Q: The target is UPF0102 protein VN12_16035 from Pirellula sp. SH-Sr6A: MRTTTRRMETTKHKGRWQSIQTSLRRSCTPTAWLDPLWSGWVRFQLSRPYPPPYPNESVGAFGERLAAVYLERKGYFILERSFRTKTGEIDLIAVWKRRLLVFVEVKTGERATPAGEGPSDRVDDRKQKKITDTALRYMKQHRLFGTSGRADVIEVVLEPEIGKGPTFRHFESAFQAAGQFQMFS

The starting design is a 67-residue minibinder: MSDDDADDRLAYKLGMFFSALASVRADLARADDVDDDDREAFSRRLRFKMNIMELILAQIERQLRRR

The predicted pose of the binder on its target:
């Protein structure tokens, strides 16, 4: 039955276009003109459960995708997912408030890291160096100088029970790469 | 992946792009008031925002080509 689908699509598209048009009419003012668009999308995301895994998705890839949604709900914009070079990889790259680059390592599992372990203990020194080197390459490639950078860890704890969503532990500035990024600010 | 989800993500990326543009325009309106000692940092921050806008635009373009 196409009539119901067409009517629903038309209604949703009209609503979104009206919201976009309102935001564009306010483009000459500070960020207040974007509040309806941002608020609507953020409220929509917050009202939804976290997504289920895709077919054949690895636990790690699923955890990275969940962490990306978590960050978006906190107001980050995801610039890259699974950014790889020949010498290293970064699970997520995000920006917050147009000023802060955040390079994220995602740890996914069914158990939270034991109490008493610091955030830097979750990423060994060799991995910290690879993340830092890869982050600097990304900043050079895209000319993202002139701002602070931050290296974070997000632990994603998956619940196997139906109806339980994932939980997150977000460790901001989890290891000492931040000073190196600030050389570019 | 539903078309509604794709449209919502496009609207979100457009919102982020125009938010960054508004921030750049605000900076340019203040450019004459920047002290000489702060001018290099001001220019670096401005270039950073513009490069973020390019990355957002690239995401928008890639999404539109999939349609």
């Amino acid at each position: 039955m196409r009539t119901t689908t067409r009517r629903m699509e038309t209604t949703k598209h009209k609503g979104r276009w009206q919201s976009i048009q309102t935001s564009l009419r306010r483009s000459c003012t500070p960020t207040a003109w974007l509040d309806p668009l941002w608020s609507g999308w953020v409220r929509f995301q917050l009202s939804r459960p976290y997504p289920p895994p895709y077919p054949n998705e690895s636990v790690g890839a699923f955890g990275e995708r969940l962490a990306a949604v978590y960050l978006e709900r906190k107001g980050y914009f995801i610039l890259e997912r699974s950014f790889r070079t020949k010498t290293g990889e970064i699970d997520l790259i995000a920006v917050w408030k147009r000023r802060l680059l955040v390079f994220v390592e995602v740890k996914t599992g069914e158990r939270a890291t034991p109490a008493g372990e610091g955030p830097s203990d979750r990423v060994d020194d060799r991995k910290q160096k690879k993340i830092t080197d890869t982050a600097l390459r990304y900043m050079k490639q895209h000319r993202l100088f002139g701002t602070s950078g931050r290296a974070d860890v997000i632990e994603v704890v998956l619940e196997p029970e139906i109806g339980k969503g994932p939980t997150f532990r977000h460790f901001e500035s989890a290891f000492q790469a931040a000073g190196q990024f600030q050389m570019f600010s | 992946m539903s078309d509604d989800d794709a449209d919502d993500r496009l609207a979100y990326k457009l919102g982020m792009f125009f938010s960054a543009l508004a921030s750049v325009r605000a900076d340019l309106a203040r450019a004459d008031d920047v002290d000489d000692d702060d001018r290099e940092a001001f220019s670096r921050r401005l270039r950073f925002k513009m490069n973020i806008m390019e990355l957002i635009l690239a995401q928008i373009e890639r999404q539109l080509r999939r349609r």

Where do they meet?

A: Two binder helices lie across target strands bearing Phe77, Leu79, Val95 and Leu101. Around these sit the target's Trp38, Trp41, Glu72, Arg98 and the loop containing Arg143 and Leu144. However plausible, all structures and binding effects here are computed, not measured. Each mutant is made from the template, the best design so far.

Q: What do p.Asp8Asn, p.Ala11Val and p.Phe18Tyr do in helix 1?

A: Binder Asp8 forms a salt bridge with target Arg16 and a backbone hydrogen bond to target Trp41. Binder Ala11 grazes target Ile20 and Leu37, and Phe18 grazes target Leu34. The modelled interface is essentially unchanged, so the template stays. Asn8 keeps the hydrogen bond without the bridge, Val11 remains peripheral, and Tyr18 meets target Thr31.

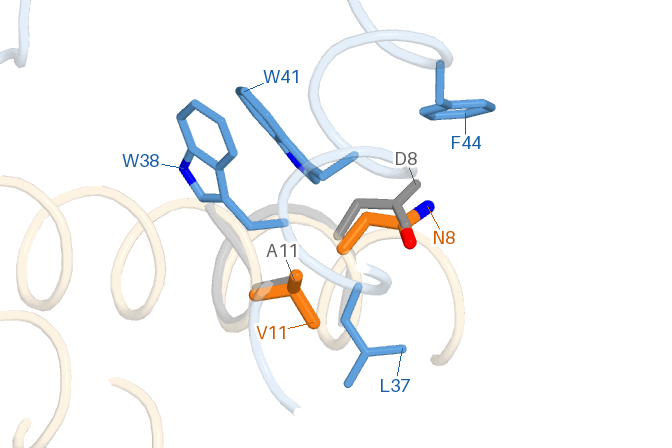
Mutations p.Asp8Asn and p.Ala11Val, old side chains gray and new orange, with target Leu37, Trp38, Trp41 and Phe44 in blue. Throughout, dashed lines are the polar contacts of just the one model drawn; the text goes by what most predictions agree on, which may be fewer bonds.

Q: And p.Asn51His, p.Ile56Gln and p.Gln59Arg in helix 2?

A: Binder Asn51 hydrogen-bonds to the target backbone at Arg143, as binder Gln59 does at Ile78 and Leu79. Both Ile56 and Gln59 rest against target Phe77. The modelled interface deteriorates sharply, leaving no reliable placement. Added polarity beside that aromatic ring may contribute.

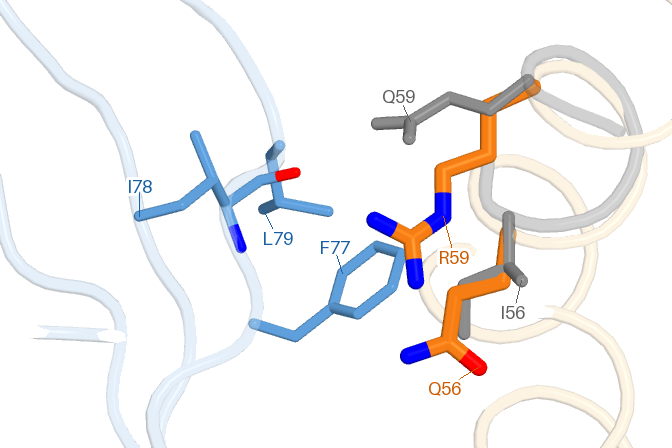
Mutations p.Gln59Arg and p.Ile56Gln with target Phe77, Ile78 and Leu79.

Q: What about p.Arg9Lys with p.Gln59Tyr?

A: Arg9, in binder helix 1, pairs with target Glu72 near the like-charged Arg81, while binder Gln59 bonds to the target strand. Again the modelled interface deteriorates severely, and the binder's position becomes uncertain. Tyrosine may be unable to reproduce the glutamine amide's hydrogen bonding, though lysine could share the blame.

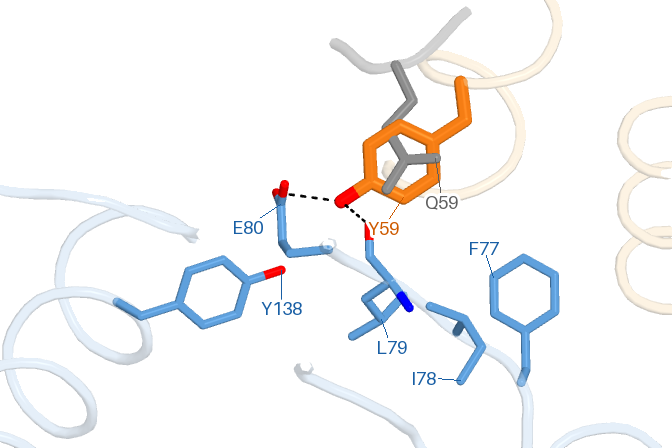
Mutation p.Gln59Tyr with target Phe77, Ile78, Leu79 and Glu80.

Q: How do p.Asp8Glu and p.Phe48Ile fare?

A: Binder Asp8 pairs with target Arg16. Phe48, in helix 2, nestles among target Val95, Arg98, Arg99, Leu101, Leu144 and Thr147. The modelled interface deteriorates greatly, with no dependable arrangement. Since glutamate preserves the charge, the likelier cause is the smaller, branched isoleucine underfilling this pocket.

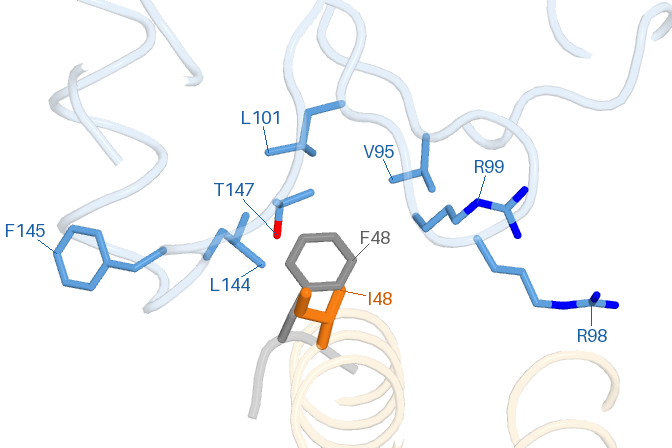
Mutation p.Phe48Ile with target Val95, Arg99, Leu101 and Leu144.

Q: What follows from p.Asp7Arg and p.Tyr12Gln?

A: In binder helix 1, Asp7 touches target Arg16, and Tyr12 lies against target Trp41 and Phe77 while bonding to the target's Tyr76 backbone. The modelled interface deteriorates. Arg7 finds no stable partner, Gln12 only brushes the surface, and the shifted binder loses packing at target Val95 and Leu79. Glutamine probably lacks the broad face that suits those aromatic neighbours.

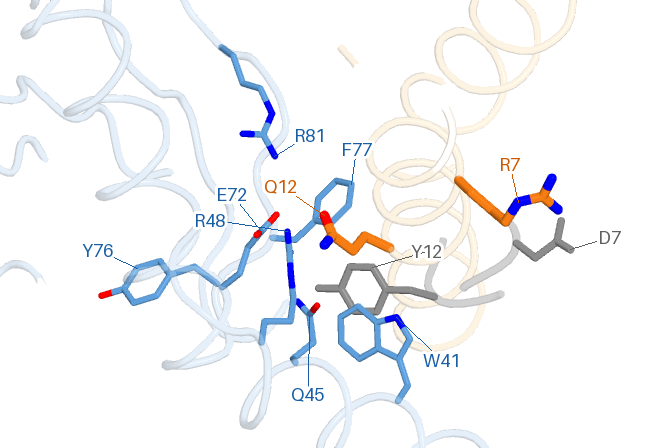
Mutations p.Tyr12Gln and p.Asp7Arg with target Trp41, Tyr76 and Phe77.

Q: And p.Arg9Leu, p.Arg45Trp and p.Ile56Met?

A: Binder Arg9 pairs with target Glu72; in helix 2, Arg45 skims target Gly146 and Ile56 meets target Phe77. Here too the modelled interface deteriorates. Leu9 loses the salt bridge, Trp45 reaches target Arg99, and Met56 retains the contact. The binder shifts, parting its Tyr12 from target Phe77 and its Phe48 from target Val95, which may outweigh the new packing.

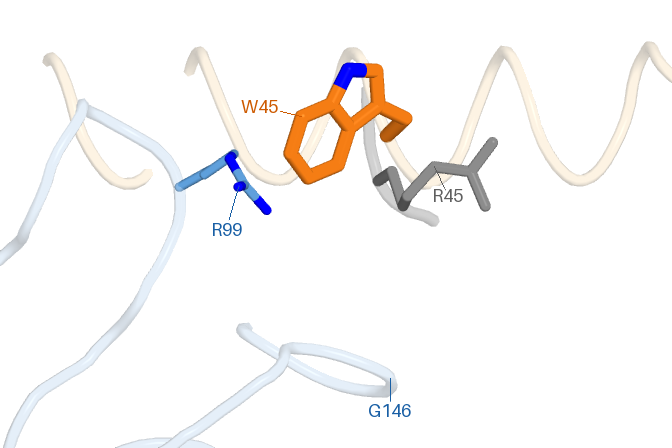
Mutation p.Arg45Trp with target Arg99 and Gly146.

Q: What happens with p.Tyr12Phe, p.Ala20Asp and p.Ile52Met?

A: Binder Tyr12 bonds to the target backbone, Ala20 in helix 1 touches target Arg98, and Ile52 in helix 2 contacts target Leu79, Val95 and Leu144. The modelled interface deteriorates steeply, and no placement is trustworthy. The missing hydroxyl, a partly buried charge or the more flexible methionine could each be responsible.

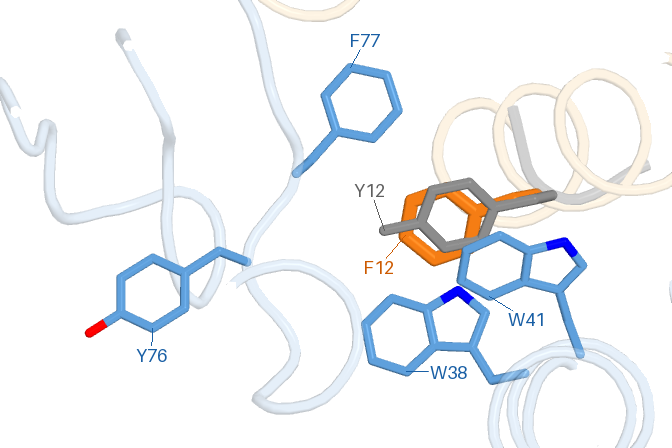
Mutation p.Tyr12Phe with target Trp38, Trp41, Tyr76 and Phe77.

Q: How about p.Asp8Asn with p.Leu55Ile?

A: Binder Asp8 engages target Arg16 and Trp41, and Leu55 in helix 2 sits against target Leu79, His142 and Leu144. The modelled interface deteriorates. Asn8 makes only glancing contacts, and Ile55 loses target Leu144. As the binder moves, its Glu54 pairs with target Arg143, but its Lys13 and Gln59 leave target Phe77. The gains apparently fail to cover the losses.

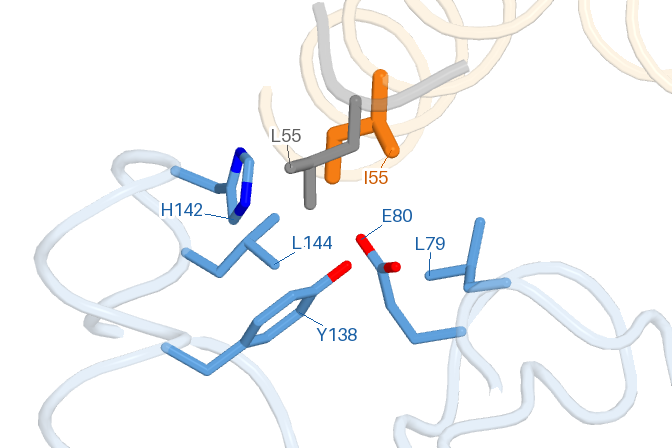
Mutation p.Leu55Ile with target Leu79, His142 and Leu144.

Q: What do p.Asp4Ala and p.Ile56Phe give?

A: Asp4, early in binder helix 1, hardly reaches target Arg16, whereas binder Ile56 presses on target Phe77. The modelled interface deteriorates drastically, without a credible binding arrangement. Crowding by the larger ring seems likelier than any effect of the marginal aspartate.

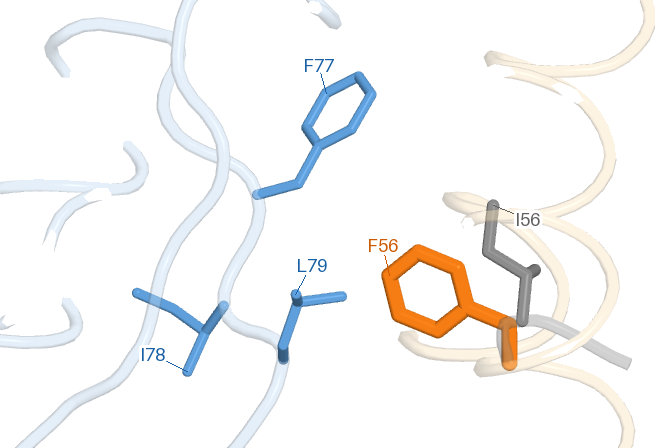
Mutation p.Ile56Phe with target Phe77, Ile78 and Leu79.

Q: And p.Arg9Ile with p.Phe18Leu?

A: Binder Arg9 bridges to target Glu72, and Phe18 brushes target Leu34. With this pair the modelled interface deteriorates. Neither replacement holds a contact, and binder Ser23 leaves target Arg98. The mutant seems to give up interactions at the rim for nothing in return.

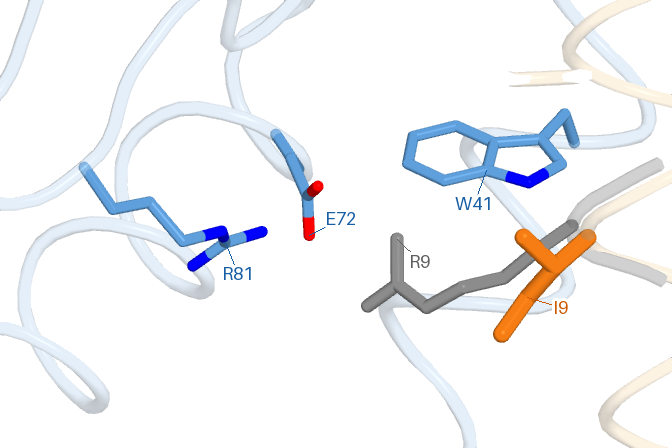
Mutation p.Arg9Ile with target Trp41, Glu72 and Arg81.

Q: What about p.Ala20Leu with p.Leu55Ile?

A: Binder Ala20 touches target Arg98, and Leu55 touches target Leu79, His142 and Leu144. The modelled interface improves, and this mutant becomes the template. Leu20 lies against target Arg98, while Ile55 keeps target Leu79 and His142. The binder shifts much as in the earlier Ile55 mutant, with Glu54 bridging to target Arg143 and Tyr12 bonding to the target's Ile78 backbone, but now Tyr12 also bonds to target Glu72. Leucine may make the difference by covering more of the arginine's hydrocarbon stem, although the two mutants also differ at position 8.

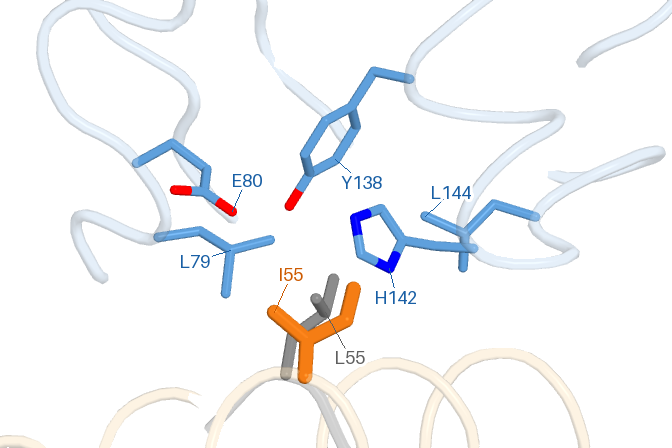
Mutation p.Leu55Ile with target Leu79, Tyr138, His142 and Leu144.

Q: How do p.Arg9Glu, p.Arg45Leu and p.Asn51Arg fare?

A: Binder Arg9 now touches target Trp41 and still pairs with target Glu72 near Arg81. Binder Arg45 has no lasting partner, and Asn51 bonds to the target's Arg143 backbone. The modelled interface improves, and all three mutations enter the template. Glu9 grazes target Arg81, Leu45 meets target Arg99, and Arg51 lies along target Arg143 and Leu144 despite the like charge. Extra packing and less repulsion near target Arg81 may explain it, but no mutation can be credited alone.

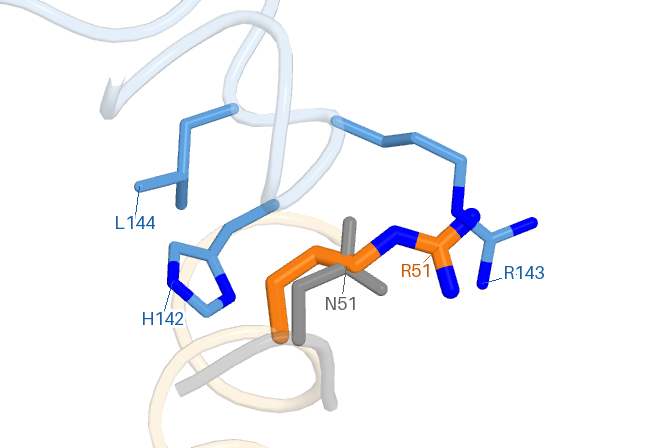
Mutation p.Asn51Arg with target His142, Arg143 and Leu144.

Q: What comes of p.Tyr12Trp and p.Phe48His?

A: Binder Tyr12 contacts target Trp38, Trp41 and Phe77 and bonds to target Glu72 and Ile78, while binder Phe48 fills its pocket. The modelled interface deteriorates. Trp12 keeps the packing without the hydrogen bonds. His48 bonds to the target's Arg99 backbone but loses target Val95, Arg98 and Leu100. Simply keeping rings at both positions appears insufficient.

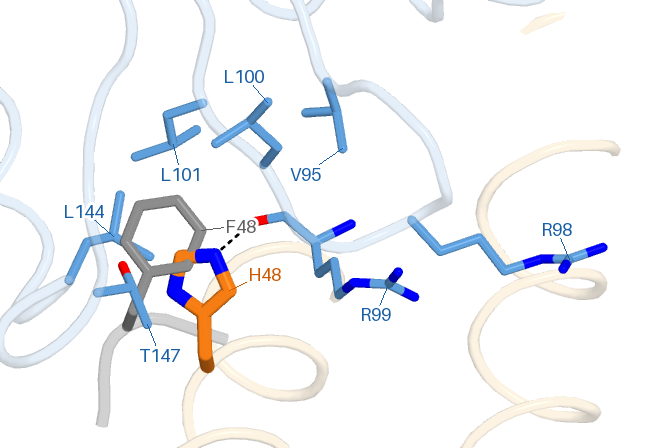
Mutation p.Phe48His with target Val95, Arg98, Arg99 and Leu101.

Q: And p.Asp8Asn with p.Arg47Ser?

A: Binder Asp8 now only skims target Trp41, and Arg47 in helix 2 has no consistent partner. The modelled interface holds about level, and the template is kept. Both replacements behave like their predecessors, suggesting these side chains matter little here. Binder Ala29 gains a contact with target Arg25, without evident benefit.

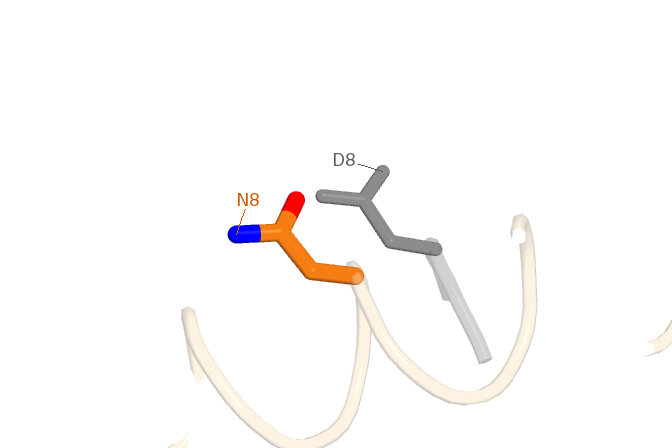
Mutation p.Asp8Asn, with no target residue near enough to draw.

Q: What do p.Leu20Glu and p.Phe48Leu do?

A: Binder Leu20 rests on target Arg98, which also borders the pocket holding binder Phe48. The modelled interface deteriorates sharply. Glu20 forms a salt bridge with that arginine and touches target Trp38, but Leu48 retains only target Val95, Arg99 and Leu144. The binder shifts, and its Tyr12 loses target Trp38 and Glu72. A new charge pair seemingly cannot replace the lost packing.

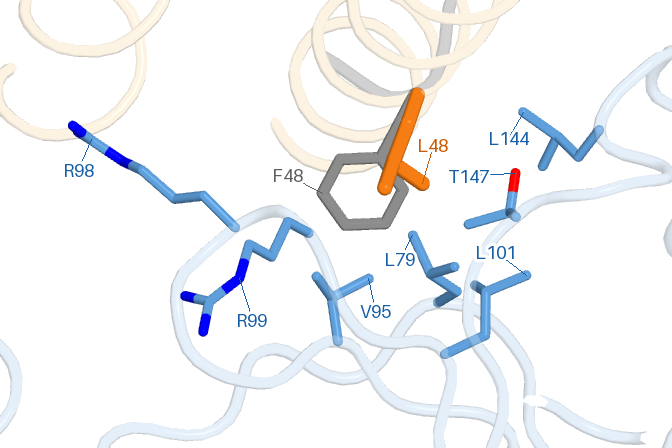
Mutation p.Phe48Leu with target Val95, Arg99, Leu101 and Leu144.

Q: How about p.Glu9Met, p.Tyr12Met and p.Leu20Ala?

A: Binder Glu9 brushes target Arg81, Tyr12 sits among the target's aromatic rings, and Leu20 covers target Arg98. The modelled interface deteriorates heavily. In the shifted binder, Met9 stays marginal, Met12 contacts only target Gln45, and Ala20 holds nothing. Helix 1 probably suffers from losing its grip at both 12 and 20.

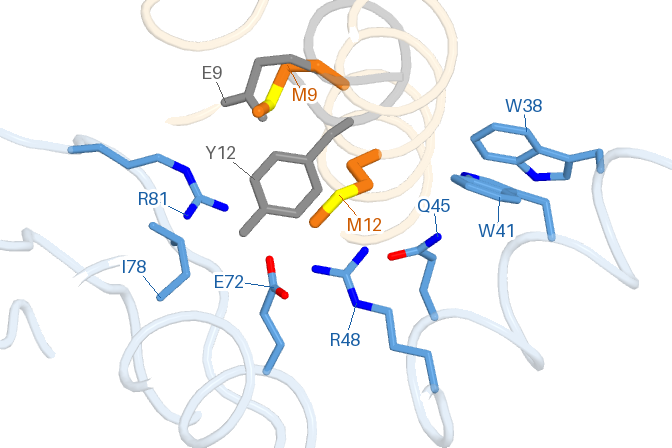
Mutations p.Tyr12Met and p.Glu9Met with target Trp38, Trp41, Gln45 and Arg81.

Q: What happens with p.Phe48Leu and p.Ile52Leu?

A: Binder Phe48 occupies the pocket, and Ile52, a turn along, touches target Leu79 and Val95. A large deterioration of the modelled interface follows. Leu52 keeps those partners, but Leu48 holds only target Arg99 and Thr147. Binder Glu9 gains a bridge to target Arg81 as binder Glu54 loses its own. The missing ring is again the main suspect.

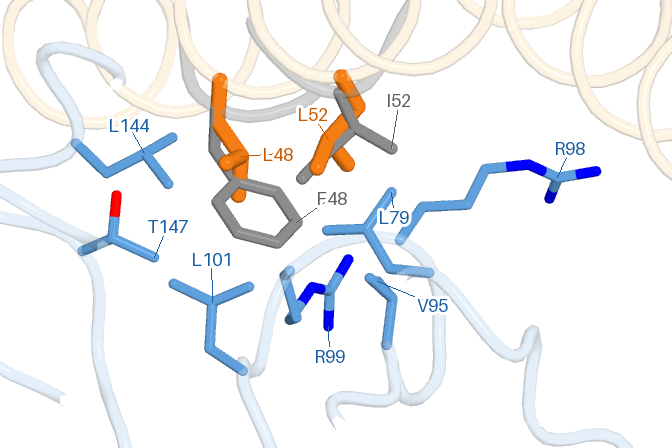
Mutations p.Phe48Leu and p.Ile52Leu with target Leu79, Val95, Arg99 and Thr147.

Q: And p.Leu21Lys, p.Arg44Ala and p.Leu45Tyr?

A: Leu21, in binder helix 1, makes no persistent target contact. In helix 2, Arg44 touches target Gly146 and bonds to its backbone, and Leu45 meets target Arg99. The modelled interface deteriorates. The binder shifts, with Lys21 and Ala44 unengaged, while Tyr45 keeps the packing and bonds to the target's Arg98 backbone. Losing the arginine's hold on the loop is a plausible cause.

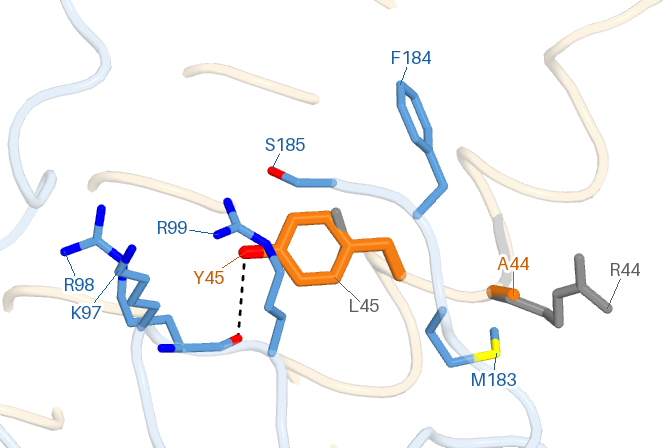
Mutations p.Leu45Tyr and p.Arg44Ala with target Lys97, Arg98 and Arg99.

Q: Which design comes out best overall?

A: The template carrying p.Arg9Glu, p.Ala20Leu, p.Arg45Leu, p.Asn51Arg and p.Leu55Ile, whose interface is confidently predicted and improves on the start: MSDDDADDELAYKLGMFFSLLASVRADLARADDVDDDDREAFSRLLRFKMRIMEIILAQIERQLRRR

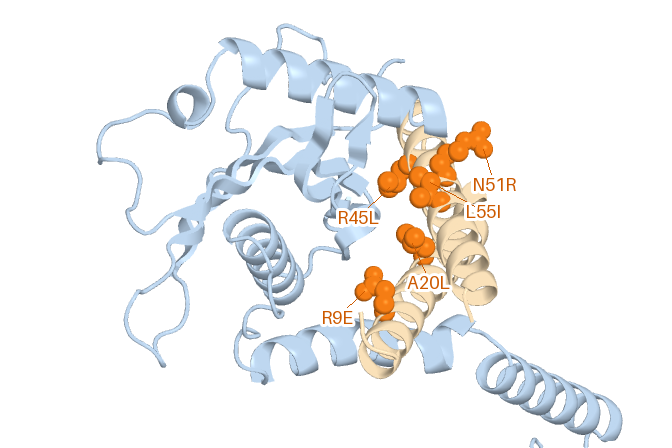
The final complex, target pale blue and binder pale orange, with side chains that differ from the start as orange spheres.

Q: What does this target want from a binder?

A: The predictions favor two aromatic anchors on the binder: Phe48 in the pocket around target Val95, Leu101 and Leu144, and Tyr12 against target Trp38, Trp41 and Phe77, its hydroxyl available for hydrogen bonds. Between them, they favor nonpolar Met16, Ile52, Ile55 and Ile56 over the patch around target Phe77 and Leu79. Binder Gln59 and Arg44 supply hydrogen bonds to the target backbone.

At the rim, the best model treats target arginines largely as packing surfaces: binder Leu20, Leu45 and Arg51 lie against target Arg98, Arg99 and Arg143 respectively, with binder Glu54 adding a salt bridge.

The predictions disfavor mutants that replace either anchor or Gln59, put an acid at binder position 20, or make position 56 polar or bulky. Because mutations always come in groups, each single-position preference remains an inference.